A binder to this site on the DUF1330 domain-containing protein from Pseudomonadota had to accommodate two kinds of chemistry at once. Aromatic and aliphatic side chains formed a nonpolar patch across the target's strands and an adjoining helix, while charged residues, mostly acidic, lay around it. Covering such a patch displaces water favorably, but covering a charge is costly unless it gains a partner.

Target sequence: MTAYFLAFGTVRDPDKLAEYIDRSGPSVAAFGGEFVGVSDQTQVLAGVHAHPRTAMFTFPDAATCRAWFESPMYHELEGLREAAADFVFLVFDV

Starting binder, an 86-residue minibinder: SREAMERAYELISQLLEAVQNNDDAGVDRIAAETAELLKRGRFSGSFQYAFHDAVLDWQNRSASKEEVIRLIKRLLRKLEAGIAAS

Predicted starting complex, target first:
């Protein structure tokens, strides 16, 4: 199984976002997450969605992604994440 | 590898110079080459994400020139540390 993790975001503080990326990286790797790509050119073809930035990762499965999200290693970065950007995080198995 | 890190350092140093000189065509060209090197060289996901984040901020003018320069210099420092440890 593979899970896709999507982060839709609006950047608030570029320096804090860079710090968040740096500090969260080890936790993502520890749970088998792999970077796929990022763009600021998110286009809405139908429906309502406002975040211009989309980042995509894979995880072994959605349960592992949830374990990462709830891990102490990652969770301690919640304040930094919220200061850095407004995010919607989604995950699903395929 | 040490070779991939040294090449990345060279390319990202050129990226810094292109940003400093407001050379948008240079940034685009160097960023595309760098992205391929980082993928082929199996650089960490967090390093690749940090690289793309800095380039996007420049290309979309979503950060100041000074902020982008700081982000690029952060990438160079990570490479220096990795090369020193290799």
């Amino acid at each position: 199984m593979t899970a896709y993790f999507l982060a839709f975001g609006t950047v608030r503080d570029p320096d804090k976002l860079a710090e968040y990326i740096d500090r969260s990286g080890p936790s993502v790797a520890a749970f088998g997450g792999e970077f796929v790509g990022v763009s600021d050119q998110t286009q809405v073809l139908a429906g309502v969605h406002a975040h211009p930035r989309t980042a995509m990762f894979t995880f072994p499965d959605a349960a592992t992604c949830r374990a990462w999200f709830e891990s102490p290693m990652y969770h301690e970065l919640e304040g930094l994440r919220e200061a850095a950007a407004d995010f919607v995080f989604l995950v699903f198995d395929v | 590898s040490r070779e991939a890190m040294e090449r990345a350092y060279e390319l990202i140093s050129q990226l810094l110079e292109a940003v400093q000189n407001n050379d948008d065509a240079g940034v685009d060209r160097i960023a595309a080459e760098t992205a391929e090197l980082l993928k082929r060289g199996r650089f960490s996901g967090s390093f690749q994400y940090a690289f793309h984040d800095a380039v996007l901020d420049w290309q979309n003018r979503s950060a100041s020139k000074e902020e982008v320069i700081r982000l690029i210099k952060r990438l160079l420092r990570k490479l220096e540390a990795g090369i020193a440890a290799s």

All structures and outcomes reported here were predicted by modelling and remain unconfirmed by experiment.

At the outset, the binder's third helix lay against the target's strands, and its fourth ran along the target helix bearing Asp15 and Asp22. Each design introduced one binder substitution into the reference, meaning the highest-ranked design up to that point, and was compared with it.

## Design 1: H52F

H52F improved the modelled interface and became the reference. In the binder's third helix, both histidine and phenylalanine rested against the target's Phe35 and Val38. Since the partners were unchanged, the gain probably came from exchanging a polar ring for a hydrocarbon ring better suited to these nonpolar neighbors.

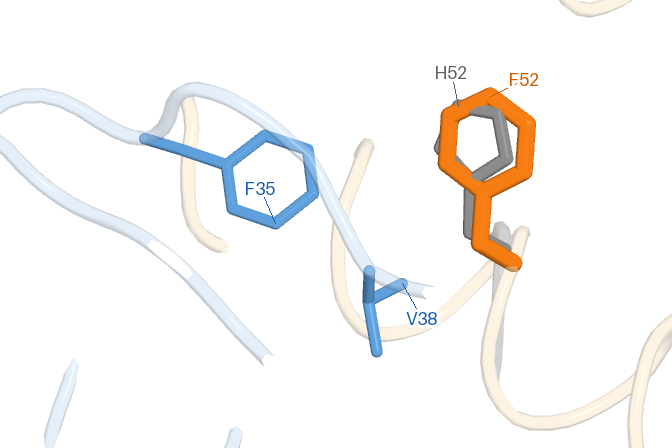
H52F beside the target's Phe35 and Val38, with the old side chain in gray, the new one in orange and target residues in blue. In every panel, a dashed line is a polar contact in that particular model; the text counts only contacts that most of the models share.

## Design 2: R74K

The R74K design ranked far worse. From the fourth helix, arginine had touched the target's Ala18 and Glu19 and formed a salt bridge with Asp22; with lysine, the binder could not be placed reliably. Charge was conserved, suggesting that arginine's reach or its broad guanidinium group mattered.

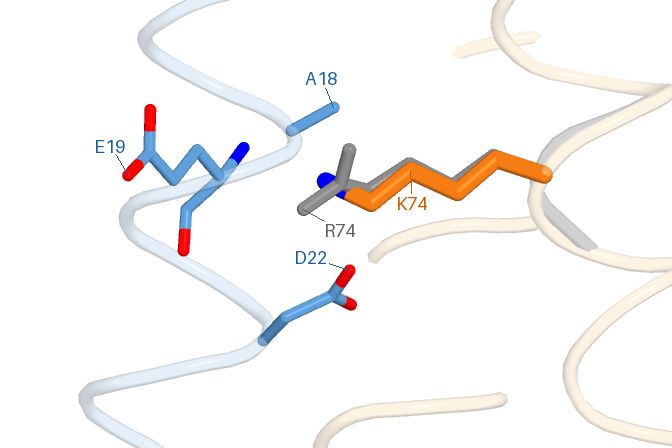
R74K laid onto the earlier design's pose, with the target's Ala18, Glu19 and Asp22.

## Design 3: D53F

With D53F, the modelled interface deteriorated sharply. Asp53, in the third helix, had lain against the target's Leu17 and Ile21 while pairing with its Arg53. The variant yielded no dependable binding arrangement. Phenylalanine may have been too bulky here, and it offered the arginine no hydrogen-bond acceptor.

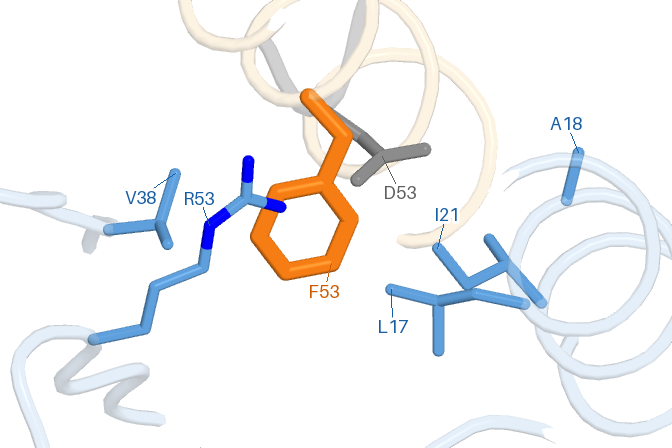
D53F among the target's Leu17, Ala18, Ile21, Val38 and Arg53.

## Design 4: L71T

L71T ranked worse than the reference. This fourth-helix position touched the target's Ala18 with either side chain, but the smaller, more polar threonine probably covered it less well and is less favorable in helices. Elsewhere, the binder's Ser46 lost its hydrogen bond to the backbone of target Ile21 and met Gly25, Asn60 gained a hydrogen bond to target Gln41, and Glu67 approached the like-charged target Asp13.

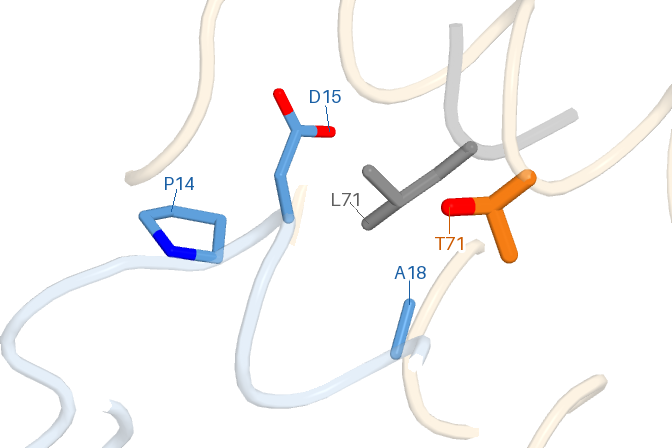
L71T near the target's Pro14, Asp15 and Ala18.

## Design 5: S62H

S62H left the ranking essentially unchanged and was not retained. The loop serine had only grazed the target's Asp40 and Arg53, whereas histidine formed a hydrogen bond to Asp40. The binder's Ser46 again lost its bond to the target backbone. These changes may have cancelled, or the new bond may have been worth little in competition with water.

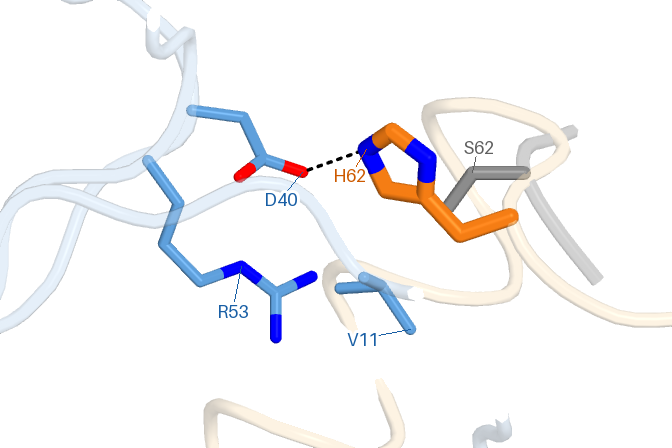
S62H with the target's Val11, Asp40 and Arg53.

## Design 6: N60K

A large deterioration of the modelled interface followed N60K. Asn60, late in the third helix, had both touched the target's Asp40 and hydrogen-bonded to it. Lysine kept the contact but lost the bond and formed no salt bridge. A short, well-placed amide apparently suited this carboxylate better than a flexible opposite charge.

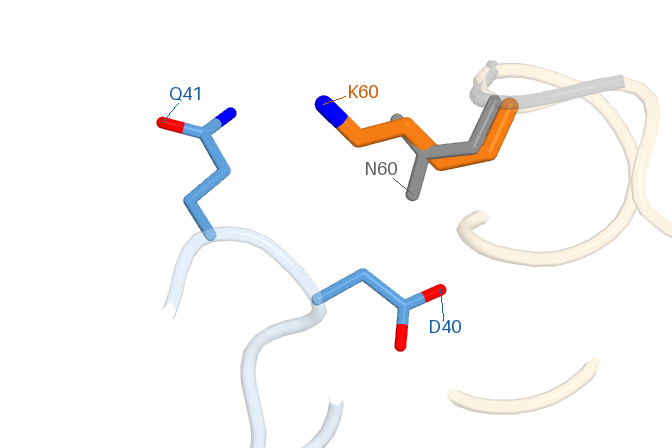
N60K beside the target's Asp40 and Gln41.

## Design 7: Y49M

Y49M ranked far below the reference. Tyr49 had projected from the third helix into the nonpolar patch formed by the target's Ile21, Phe35, Val38, Ala55 and Phe57. With methionine, the complex was too uncertain to interpret. Although hydrophobic, its slender chain probably could not reproduce the fit of a broad, rigid ring.

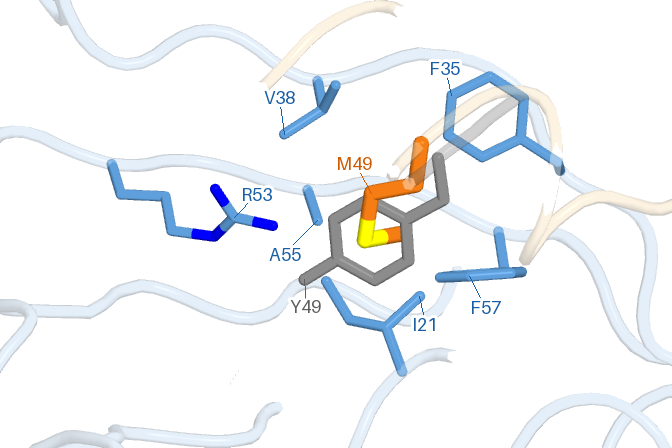
Y49M against the target's Ile21, Phe35, Val38, Arg53, Ala55 and Phe57.

## Design 8: K78R

The ranking held about level with K78R, so the reference kept its lysine. Both residues reached from the fourth helix to lie against the target's Asp22 and form a salt bridge. Unlike position 74, which shared that partner, this position seemed to accept either basic side chain.

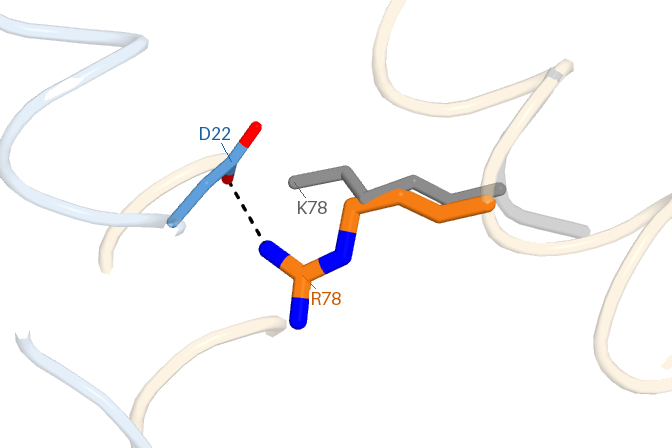
K78R next to the target's Asp22.

## Design 9: R70K

R70K made the modelled interface deteriorate markedly. Lysine preserved this fourth-helix position's salt bridge to the target's Asp15, but the binder's Glu67 lost contact with target Pro14, and Ser46 lost its backbone hydrogen bond. Arginine may have held the helix in a better position, although the contacts did not fully explain so large a decline.

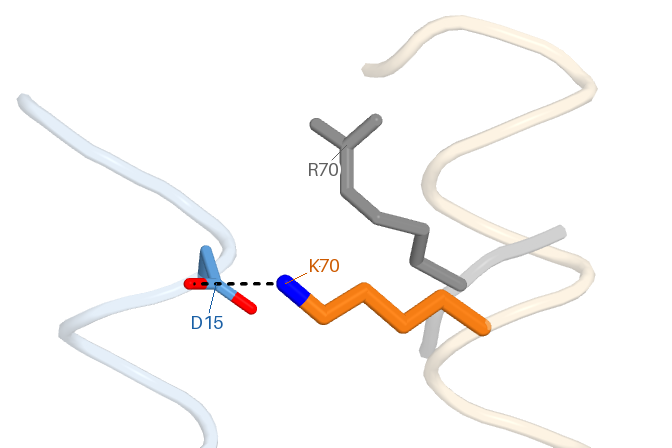
R70K next to the target's Asp15.

## Design 10: A32E

A32E ranked about the same as the reference and was set aside. Neither alanine nor glutamate at this second-helix position made persistent contact with the target, so the added charge presumably had little bearing on the interface.

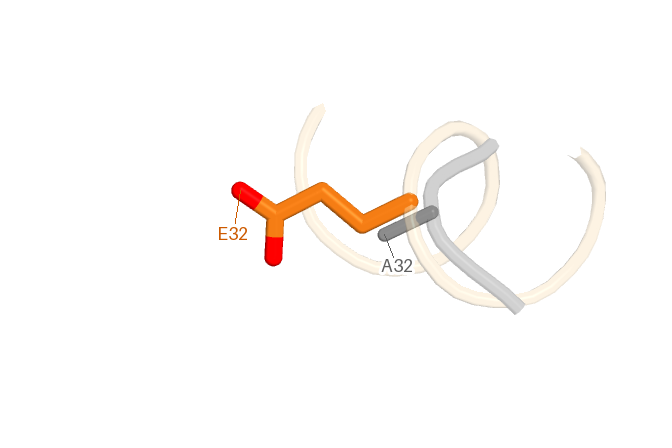
A32E, with no target residue close enough to be drawn.

## Design 11: E67F

The modelled interface deteriorated with E67F. Glu67, in the fourth helix, had touched the target's Pro14 and sat near the like-charged Asp15. Phenylalanine removed that apparent repulsion and lay against both residues. However, the binder lost the salt bridge from Asp57 to target Arg53, the contact from Ala63 to Pro14 and the Ser46 backbone bond, while Ser46 met target Gly25 and Asn60 bonded to Gln41. The ring may therefore have shifted the binder at a net cost.

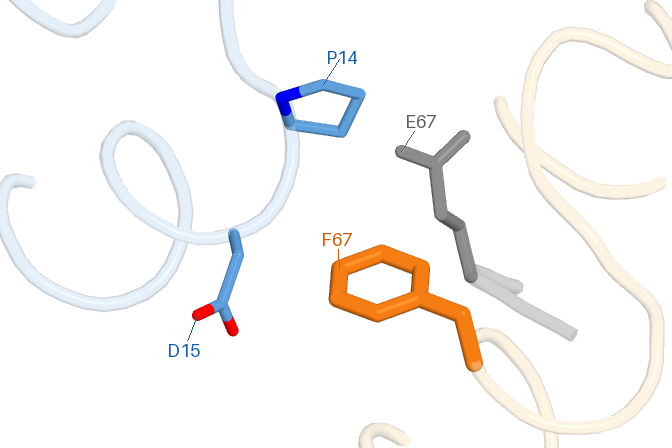
E67F beside the target's Pro14 and Asp15.

## Design 12: E67Y

E67Y, at the same position, ranked far worse than the reference. Where glutamate had touched only the target's Pro14, tyrosine lay against Pro14 and Asp15 and hydrogen-bonded to their backbone. The binder's Ser46 again exchanged its bond to target Ile21 for contact with Gly25. Both aromatic variants thus added local contacts yet fared worse, suggesting a poor fit for bulky rings, though the greater penalty for tyrosine remained unexplained.

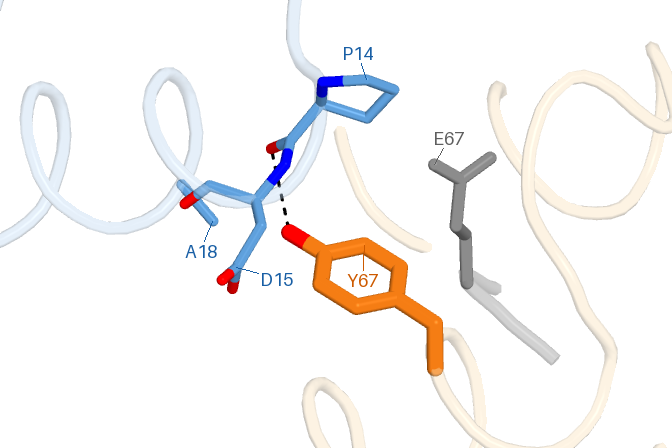
E67Y near the target's Pro14, Asp15 and Ala18.

## Design 13: Y49S

Y49S caused a severe deterioration of the modelled interface. Serine was too short to replace tyrosine across the target's Ile21, Phe35, Val38, Ala55 and Phe57, and no trustworthy placement of the binder emerged. Together with the methionine result, this suggested that neither a hydroxyl nor hydrophobicity alone could substitute for the aromatic side chain.

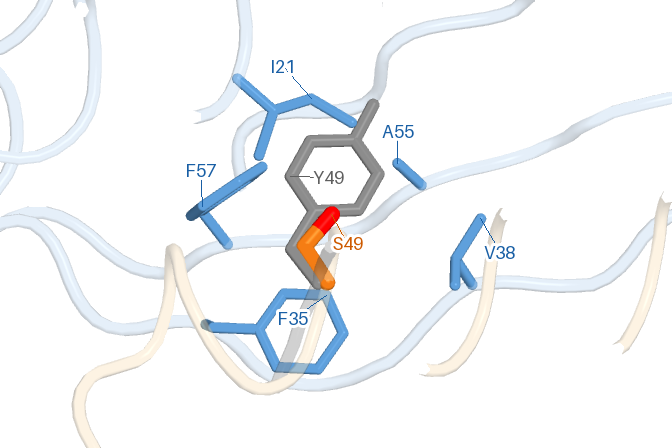
Y49S laid onto the earlier design's pose, with the target's Ile21, Phe35, Val38, Ala55 and Phe57.

## Design 14: G45M

The design carrying G45M ranked far worse. Gly45, early in the third helix, had merely brushed the target's Phe35. Methionine reached Val28, Ala29, Gly33, Glu34, Phe35 and Phe57 on the target, while the neighboring binder residue Ser46 lost its backbone bond. The extra contacts may have reflected crowding, with glycine allowing the helix a closer approach.

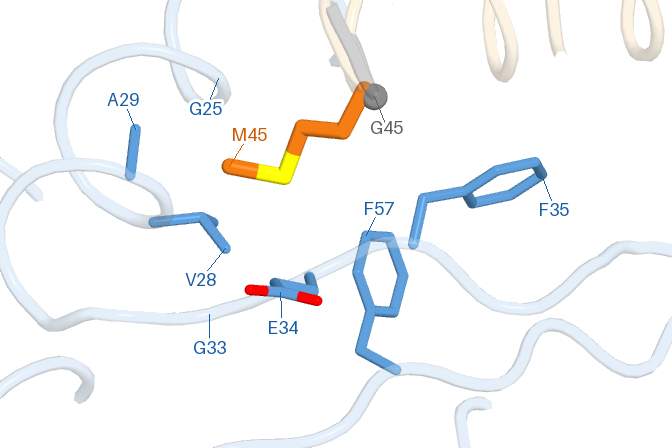
G45M among the target's Gly25, Val28, Ala29, Gly33, Glu34, Phe35 and Phe57.

## Design 15: D53N

D53N greatly improved the modelled interface and joined H52F in the new reference. Aspartate's salt bridge to the target's Arg53 became a hydrogen bond, and its contacts with Leu17 and Ile21 disappeared. The binder's Leu71 moved from target Ala18 to Pro14, and Ser46 now rested against Ile21 without bonding to its backbone. Losing that bond was therefore an unconvincing explanation for the earlier declines.

A neutral amide probably cost less to shield from water beside nonpolar residues, while still partnering the arginine as phenylalanine could not. The binder's Asp57 continued to supply a salt bridge to that arginine.

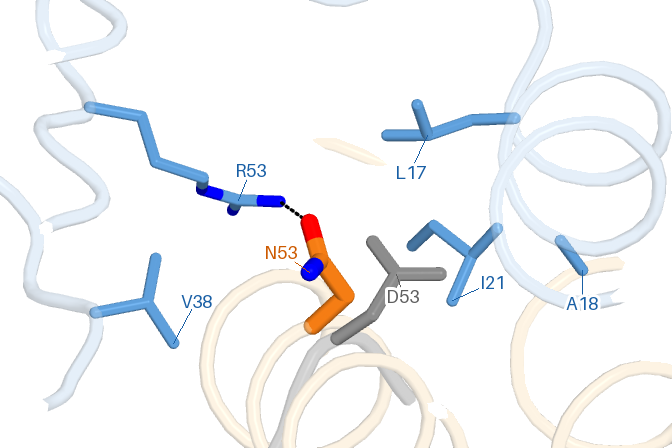
D53N with the target's Leu17, Ala18, Ile21, Val38 and Arg53.

## Design 16: N53T

Against the updated reference, N53T ranked worse. Threonine lost asparagine's hydrogen bond to the target's Arg53 and only skimmed Leu17, Ile21, Val38 and Arg53. Neutrality alone thus seemed insufficient, the shorter, branched side chain probably being unable to place its oxygen where the arginine could use it.

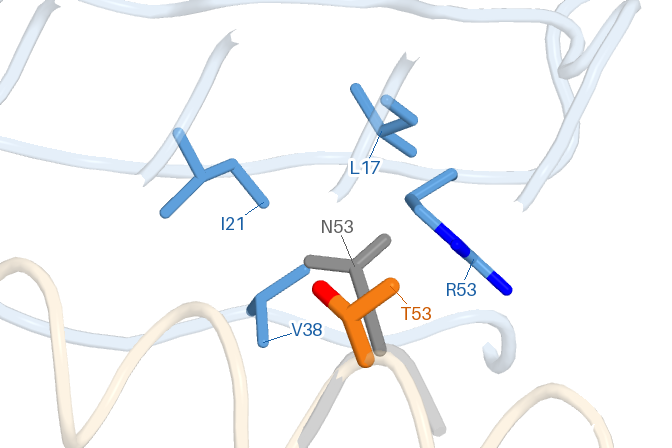
N53T with the target's Leu17, Ile21, Val38 and Arg53.

## The resulting binder

The best design overall carried H52F+D53N. It ranked far better than the starting binder, and its interface was predicted with confidence.

Final sequence: SREAMERAYELISQLLEAVQNNDDAGVDRIAAETAELLKRGRFSGSFQYAFFNAVLDWQNRSASKEEVIRLIKRLLRKLEAGIAAS

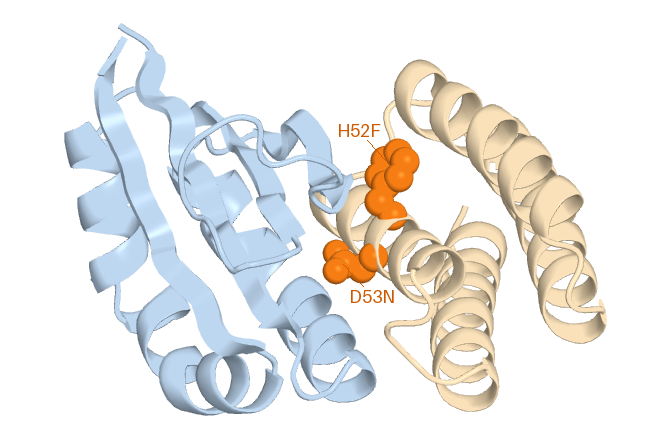
The whole final complex, with the target in pale blue, the binder in pale orange and the side chains that differ from the start as orange spheres.

The predictions favored an aromatic core on the binder's third helix, with Tyr49 spanning the target's nonpolar patch and Phe52 covering Phe35 and Val38. Gln48 and Leu56 flanked this core but were not varied. Beside it, compact amides were preferred, with Asn53 bonding to the target's Arg53 and Asn60 to its Asp40. On the fourth helix, the model favored arginine at positions 70 and 74, facing target Asp15 and Asp22, accepted lysine or arginine at 78, and preferred leucine to threonine at 71.

The choices to avoid, on the same predictions, were a bulky residue in place of Gly45, loss of the ring at 49, aromatics at 67 and lysine at 60, 70 or 74. Position 53 was best served by a side chain that was uncharged yet able to accept a hydrogen bond from the target's arginine. Throughout, the modelled site appeared to reward side chains of fitting size and polarity more than additional contacts or opposite charge alone.